Side-chain swaps in a minibinder against a YbjN domain-containing protein

The target is a YbjN domain-containing protein from Bifidobacteriaceae: MISARIPYVYRMHHMEEGHEQMGQPMKSVVDNDRIKRWLDAQGYRVEYYELSWVGLWGNILLDFSVRGEHDEYLVVRGTERGSHPNVQHDLLEDCCNAWNRDYEGPAAYVQSSEEGLVFRTLLVVNCQGGMDDDQFDRLMKYAMAGSDGFLGFAQGQLSKIRMA

The starting minibinder is: MSGFFGQFFSPNISAEKLLYFVRSFLEKFPDEDSAREAYSYLEEQISQATDPKRREELESILRQAKELYEELKREKEQ

Folding the sequences together gives this model.
Amino acid sequence: MISARIPYVYRMHHMEEGHEQMGQPMKSVVDNDRIKRWLDAQGYRVEYYELSWVGLWGNILLDFSVRGEHDEYLVVRGTERGSHPNVQHDLLEDCCNAWNRDYEGPAAYVQSSEEGLVFRTLLVVNCQGGMDDDQFDRLMKYAMAGSDGFLGFAQGQLSKIRMA
Amino acid sequence: MSGFFGQFFSPNISAEKLLYFVRSFLEKFPDEDSAREAYSYLEEQISQATDPKRREELESILRQAKELYEELKREKEQ
Repeated sequence: MISARIPYVYRMHHMEEGHEQMGQPMKSVVDNDRIKRWLDAQGYRVEYYELSWVGLWGNILLDFSVRGEHDEYLVVRGTERGSHPNVQHDLLEDCCNAWNRDYEGPAAYVQSSEEGLVFRTLLVVNCQGGMDDDQFDRLMKYAMAGSDGFLGFAQGQLSKIRMA
Repeated sequence: MSGFFGQFFSPNISAEKLLYFVRSFLEKFPDEDSAREAYSYLEEQISQATDPKRREELESILRQAKELYEELKREKEQ
């Protein structure tokens, strides 16, 4: 199966070394420049704030960074635009707990502030040793879809309660 | 691409959660390769499902994913 991505994805369990295995994807470090290049390639507008690339996608603000003593952790955090009344804390936590069960992608949690409560998501992945372009592309996409998917899920849950 | 799409999912993930993930994935990445990736994952999960109710839920998600992709494709072509 050939796609615009290297078809290595369908054969990746057989790792080969050497020049004549040019079908083997080259692993590269996951760093701030690589994150920015990927975001640019998607056509996304981002700004650099507090050691993170930050952008807005509909109702979710996503920030992407590398952290750790050796810059080995990719960190993707989502923050809901807007806020919820403090009295809804248990309802919001229920949404997060329902999402997090049986799911190991971006974890959802409630963040409190003086303006109220917001949903957040967090994914931290150890990328030490690097990733090939296909692995990195898919990780970034799944992190974004998971974060946004949670907000859709939570909105659906809350709408059911409000209509009942 | 064995398990790559589903790397965040247990086999027990609820149909509702999987649907929201798949919808968000396709809405953000509406290219043919991404759609085929989502379909392949769902088809694999359908083939592995032993519970008929679970299989029906997964089949519903796959139908909805295909409908969404075709709608997104039509909007892009307009």

All structures and binding outcomes described here are computed predictions, not measurements.

The first variant makes two swaps in the binder, F9Y and S34R, and underperforms the starting design in silico by a wide margin. Loop residue F9 originally rests against target Y103, while S34, in helix 2, only grazes target K141. The variant cannot be placed reliably on the target, so there are no new contacts to interpret, and either swap could be responsible.

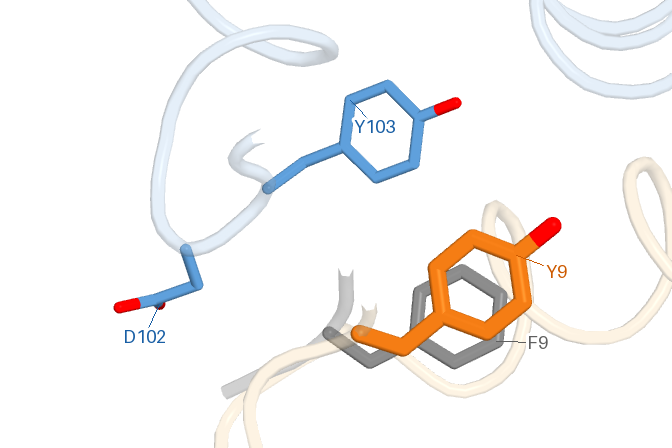
F9Y overlaid on the earlier pose near target D102 and Y103, with the old side chain gray, the new one orange and target residues blue. Throughout, dashed lines are the polar contacts of just the one model drawn; the text counts only contacts that most of the models share.

Y20R and F21L, together in binder helix 1, also fall far short of the start in silico. Y20 lies across target G149, G152 and F153, and arginine keeps only the latter two. Leucine at 21 trades target Y142, A145 and G146 for W99 and Y103. Glycine and alanine leave a helix surface open to broad rings, which these replacements probably cover less well.

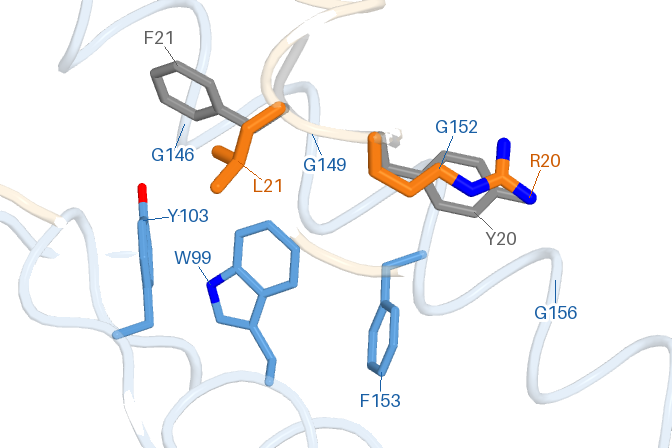
Y20R and F21L with target W99, Y103, G146, G149, G152 and F153.

Pairing F21L with the loop swap F4L gives a variant that underperforms heavily in silico. Binder F4 reaches target Q135, R138 and Y142, whereas leucine reaches only R138. L21 again turns toward target W99 and Y103, and binder F5 also leaves Y142. Reduced cover over that tyrosine is a plausible cause, though neither swap is isolated.

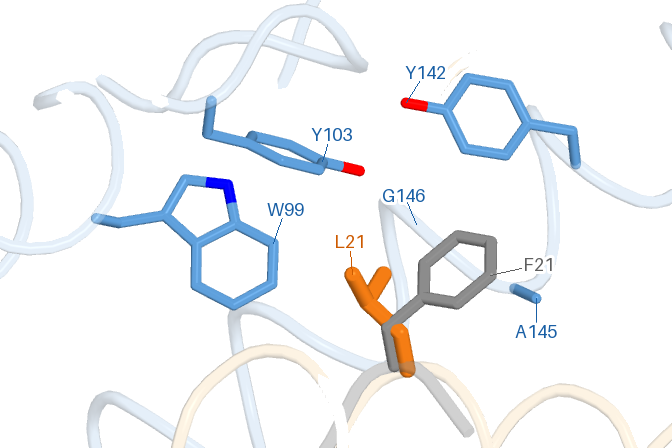
F21L among target W99, Y103, Y142, A145 and G146.

On its own, F5Q greatly underperforms the starting design in silico. The binder's loop phenylalanine leans on target Y142, and with glutamine no dependable binding mode emerges. A flexible polar amide seems a poor substitute for a ring against this tyrosine.

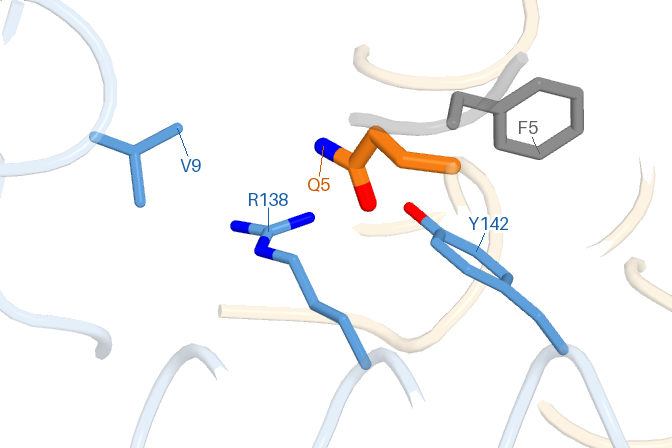
F5Q overlaid on the earlier pose beside target V9, R138 and Y142.

F25V, in binder helix 1, underperforms in silico. Phenylalanine spans target Y142 and A145, but the shorter valine touches only A145. The binder shifts, gaining contacts with target E104 while its F5 comes off Y142. The ring's reach probably helps seat the helix, and valine is also less suited to a helical backbone.

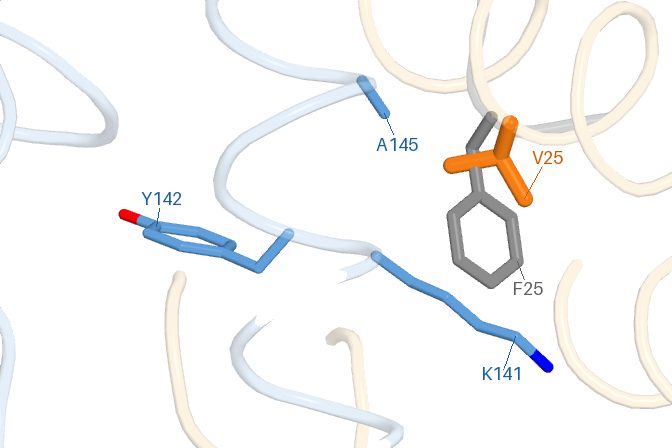
F25V facing target K141, Y142 and A145.

With F9L in its loop, the binder performs about level with the start in silico, and the swap is not kept. Leucine contacts target E104 in place of Y103. As the binder shifts, its F8 gains target R138 and L139, while F4 and F5 lose contacts. These changes may offset each other, and a ring at position 9 appears dispensable.

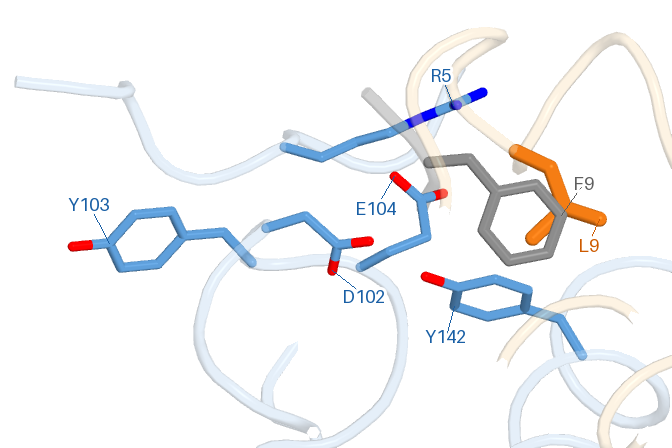
F9L with target R5, D102, Y103, E104 and Y142.

The neighboring swap, F8T, underperforms the start in silico. Binder F8 nestles among target Y103, E104, G105, P106, L123 and Y142. Threonine preserves the main-chain hydrogen bond to E104 but packs against only Y103 and Y142. Backbone pairing alone is apparently insufficient, and the pocket seems to need a large nonpolar occupant.

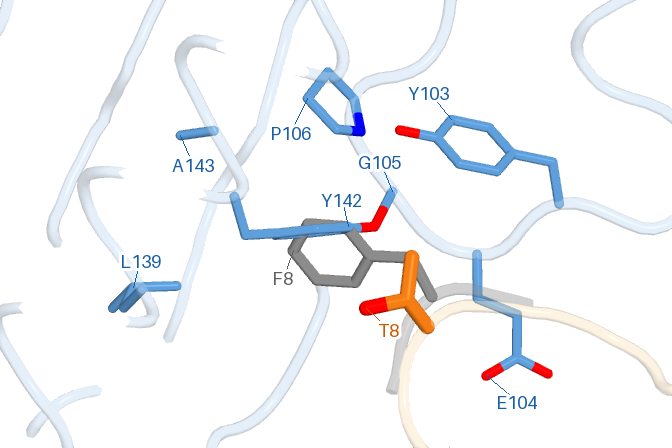
F8T amid target Y103, E104, G105, P106 and Y142.

Combining F29L with E37Y leaves the binder underperforming badly in silico. F29, in the loop after helix 1, sits against target W38, K141 and M144. E37, in helix 2, makes a salt bridge to target R138 and a hydrogen bond to Y142. The variant gives up both that ring and that charge, but its placement is too uncertain to show which matters more.

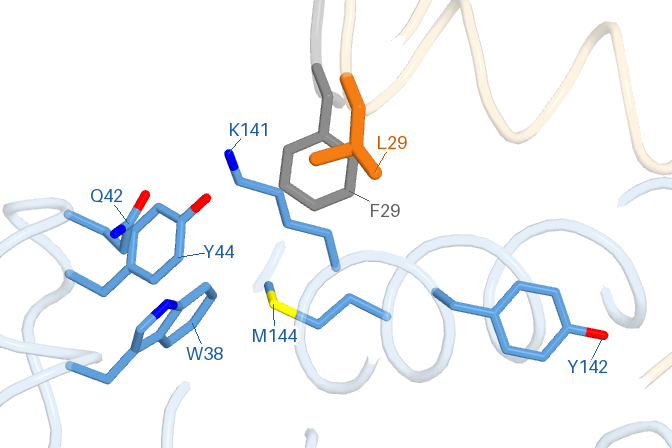
F29L near target W38, Q42, Y44, K141 and M144.

F29H alone underperforms sharply in silico, again without a trustworthy bound arrangement. Histidine keeps a ring at this binder position, but a smaller and more polar one. The patch formed by target W38, M144 and the aliphatic part of K141 likely calls for hydrophobicity as well as a flat shape.

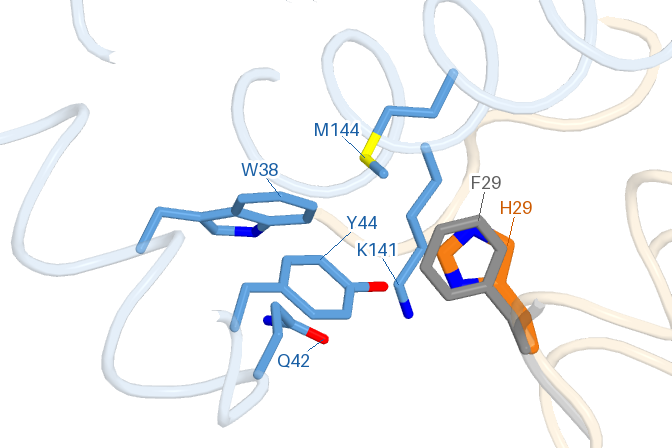
F29H overlaid on the earlier pose beside target W38, K141 and M144.

A variant carrying S2N and S24H underperforms the start in silico. Binder position 2 has no lasting target contact with either residue. In helix 1, S24 sits close to target A145 and hydrogen-bonds to D148 and the backbone of G149. Histidine keeps those bonds and adds one to the A145 backbone, yet binder E16 loses target F153 and the loop contacts rearrange. The extra bulk may disturb the fit elsewhere.

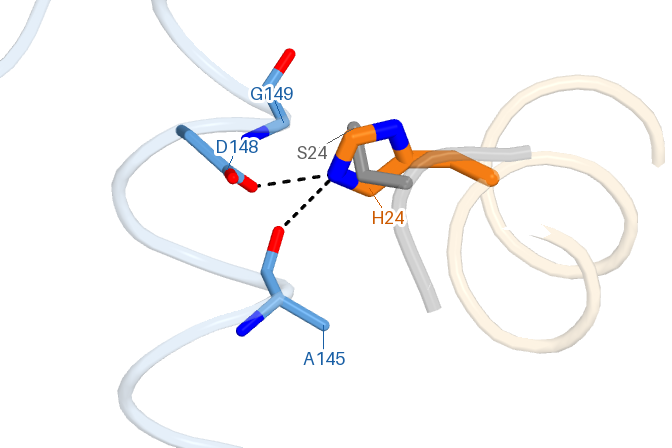
S24H against target A145, D148 and G149.

Q7L outperforms the starting design in silico and is carried forward as the best design so far. Glutamine in this binder loop only brushes target L139 and Y142, whereas leucine settles against Y142. It plausibly extends the nonpolar cluster that binder F5, F8, F21 and F25 form around the tyrosine.

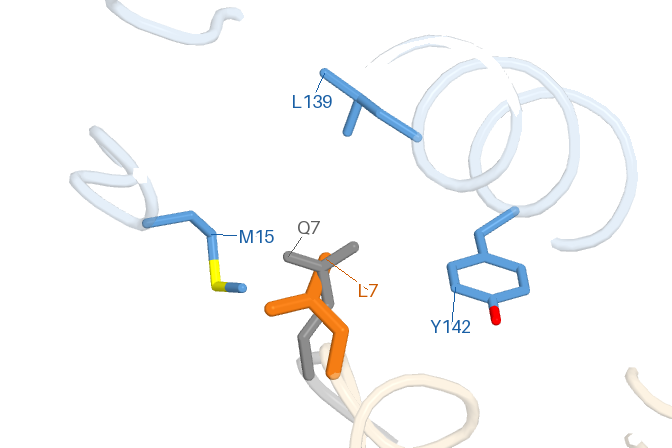
Q7L with target M15, L139 and Y142.

Added to that design, E37D underperforms by a large margin in silico. Binder E37 pairs with target R138 and both touches and hydrogen-bonds to Y142. Aspartate has the same charge but is one methylene shorter, so that it scarcely reaches R138 and loses Y142. Length appears to matter here, beyond charge alone.

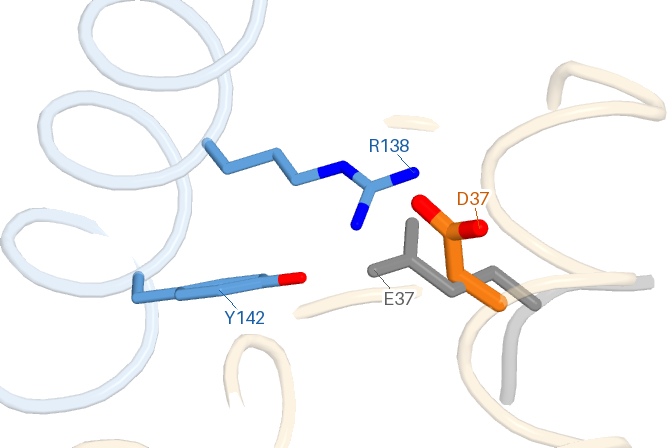
E37D opposite target R138 and Y142.

S24F, in binder helix 1, strongly underperforms the best design so far in silico. The ring lies over target D148, G149 and G152, giving up serine's hydrogen bonds and its contact with A145, while binder Y20 loses target G149. A new salt bridge from binder D31 to target K141 does not rescue it. As with histidine, the likely problem is bulk where two helices approach closely.

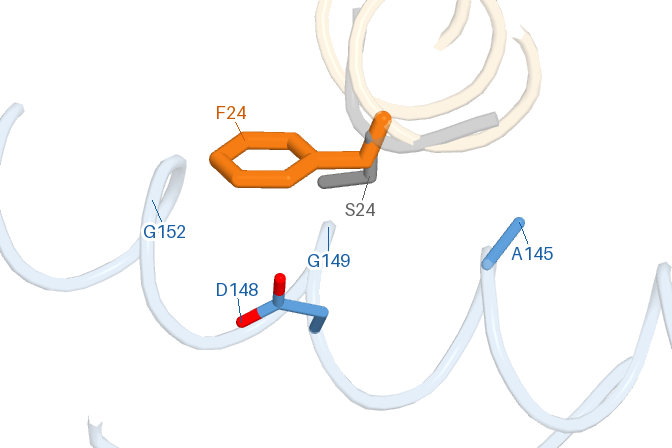
S24F alongside target A145, D148, G149 and G152.

Swapping in K17Y and K28F, both in helix 1, makes the binder underperform severely in silico and leaves its position unresolved. K17 normally hydrogen-bonds to the backbone of target A98, W99 and R101, and K28 forms a salt bridge with target D148. A tyrosine hydroxyl is unlikely to serve several carbonyls as a lysine ammonium can, though the two swaps cannot be separated here.

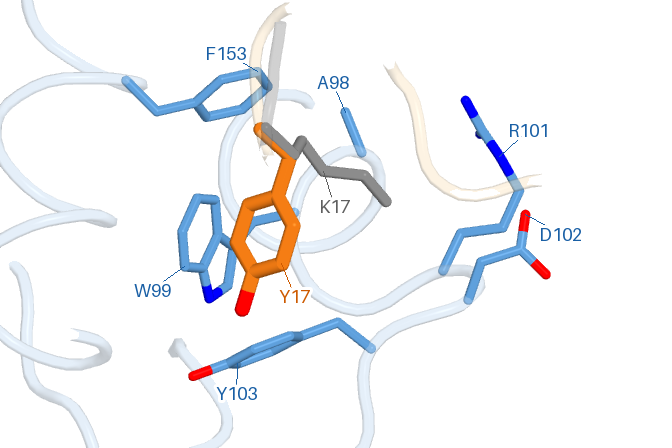
K17Y overlaid on the earlier pose near target A98, W99, R101 and F153.

When K28F comes with Y20P instead, the variant underperforms in silico. Binder F28 loses the salt bridge to target D148 but adds contacts with W57 and A145. P20 touches the same target residues as the tyrosine did. Proline lacks a backbone amide hydrogen and may strain helix 1, though the lost charge pair could also contribute.

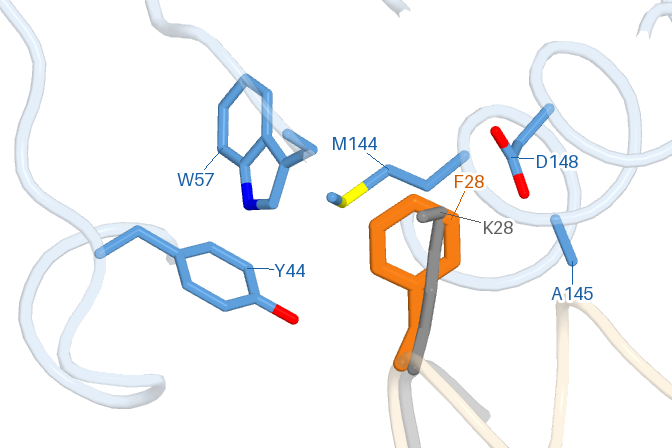
K28F among target Y44, W57, M144, A145 and D148.

K28V with E37D lands far below the best design so far in silico, with no reliable docking. Valine cannot form the binder's salt bridge to target D148, and aspartate shortens the side chain that reaches target R138 and Y142. Since E37D is very costly alone, this says little about valine.

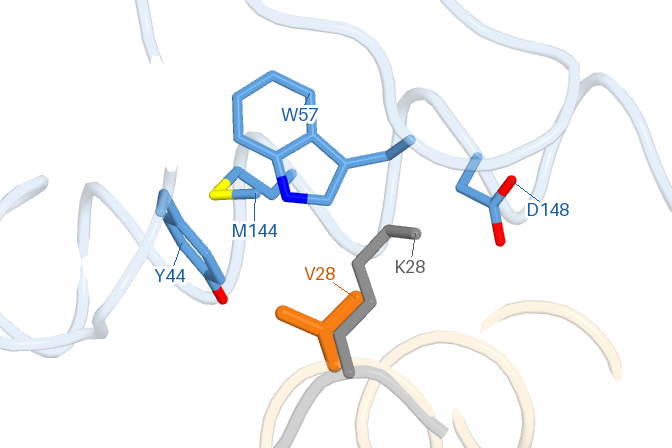
K28V overlaid on the earlier pose beside target W57, M144 and D148.

S24A with K28H, both in binder helix 1, outperforms the best design so far in silico, and both swaps are kept alongside Q7L. Alanine stays against target A145 and D148 without serine's hydrogen bonds. Histidine exchanges target M144 for W57 and replaces the D148 salt bridge with a hydrogen bond. A small, helix-favoring residue and a polar ring plausibly suit this surface, but the gain belongs to the pair.

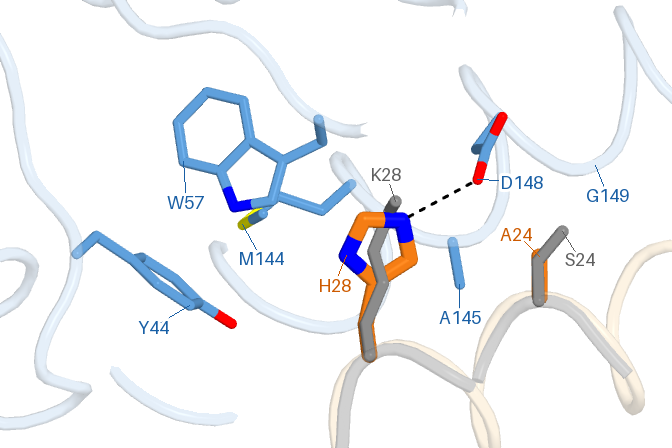
S24A and K28H with target W57, M144, A145, D148 and G149.

On this new background, F25V underperforms drastically in silico. Valine now retains both target Y142 and A145, but binder F5 loses its backbone hydrogen bond to Y142, and binder D31 gains a salt bridge with target K141. The contacts do not readily explain so large a drop, although both tests of this swap favor phenylalanine.

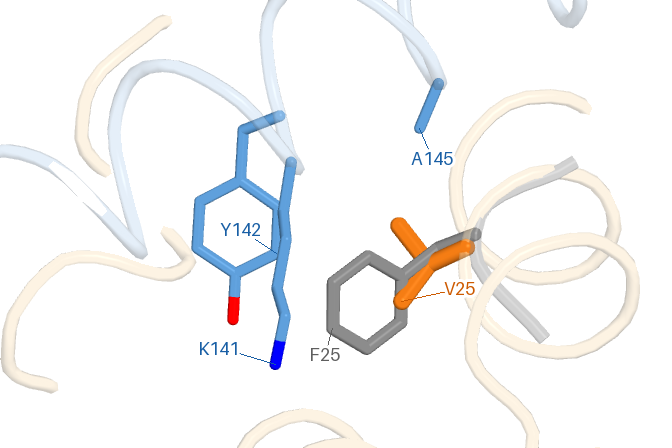
F25V beside target K141, Y142 and A145.

The best design overall carries Q7L, S24A and K28H. It far outperforms the start in silico, and its interface is predicted with confidence.

Its sequence is: MSGFFGLFFSPNISAEKLLYFVRAFLEHFPDEDSAREAYSYLEEQISQATDPKRREELESILRQAKELYEELKREKEQ

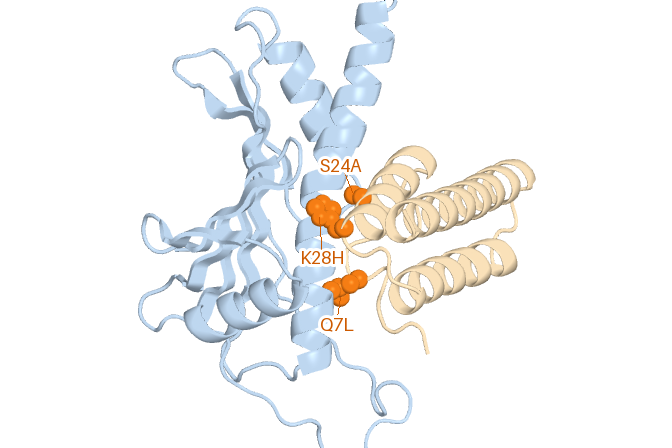
The final complex, with the target pale blue, the binder pale orange and side chains that differ from the start as orange spheres.

Against this target, the predictions favor a hydrophobic enclosure of target Y142, built from binder F5, L7, F8, F21 and F25. Binder F8 also fills the pocket by target P106 and L123, and F29 covers the patch at target W38 and M144. Smaller or more polar residues at binder positions 5, 8, 25 and 29 each hurt, whereas position 9 tolerates leucine. Position 37 favors glutamate over aspartate, probably to reach Y142, a contact the final design retains even without the salt bridge to target R138.

Along binder helix 1, the predictions favor a small residue at 24 together with histidine at 28, facing target A145, D148 and W57. They also support keeping K17 against the target backbone and the rings of Y20 and F21 over its glycine-rich helix, although those positions change only in paired swaps. They disfavor bulk at 24, a shortened acid at 37 and thinning of the aromatic cover around target Y142.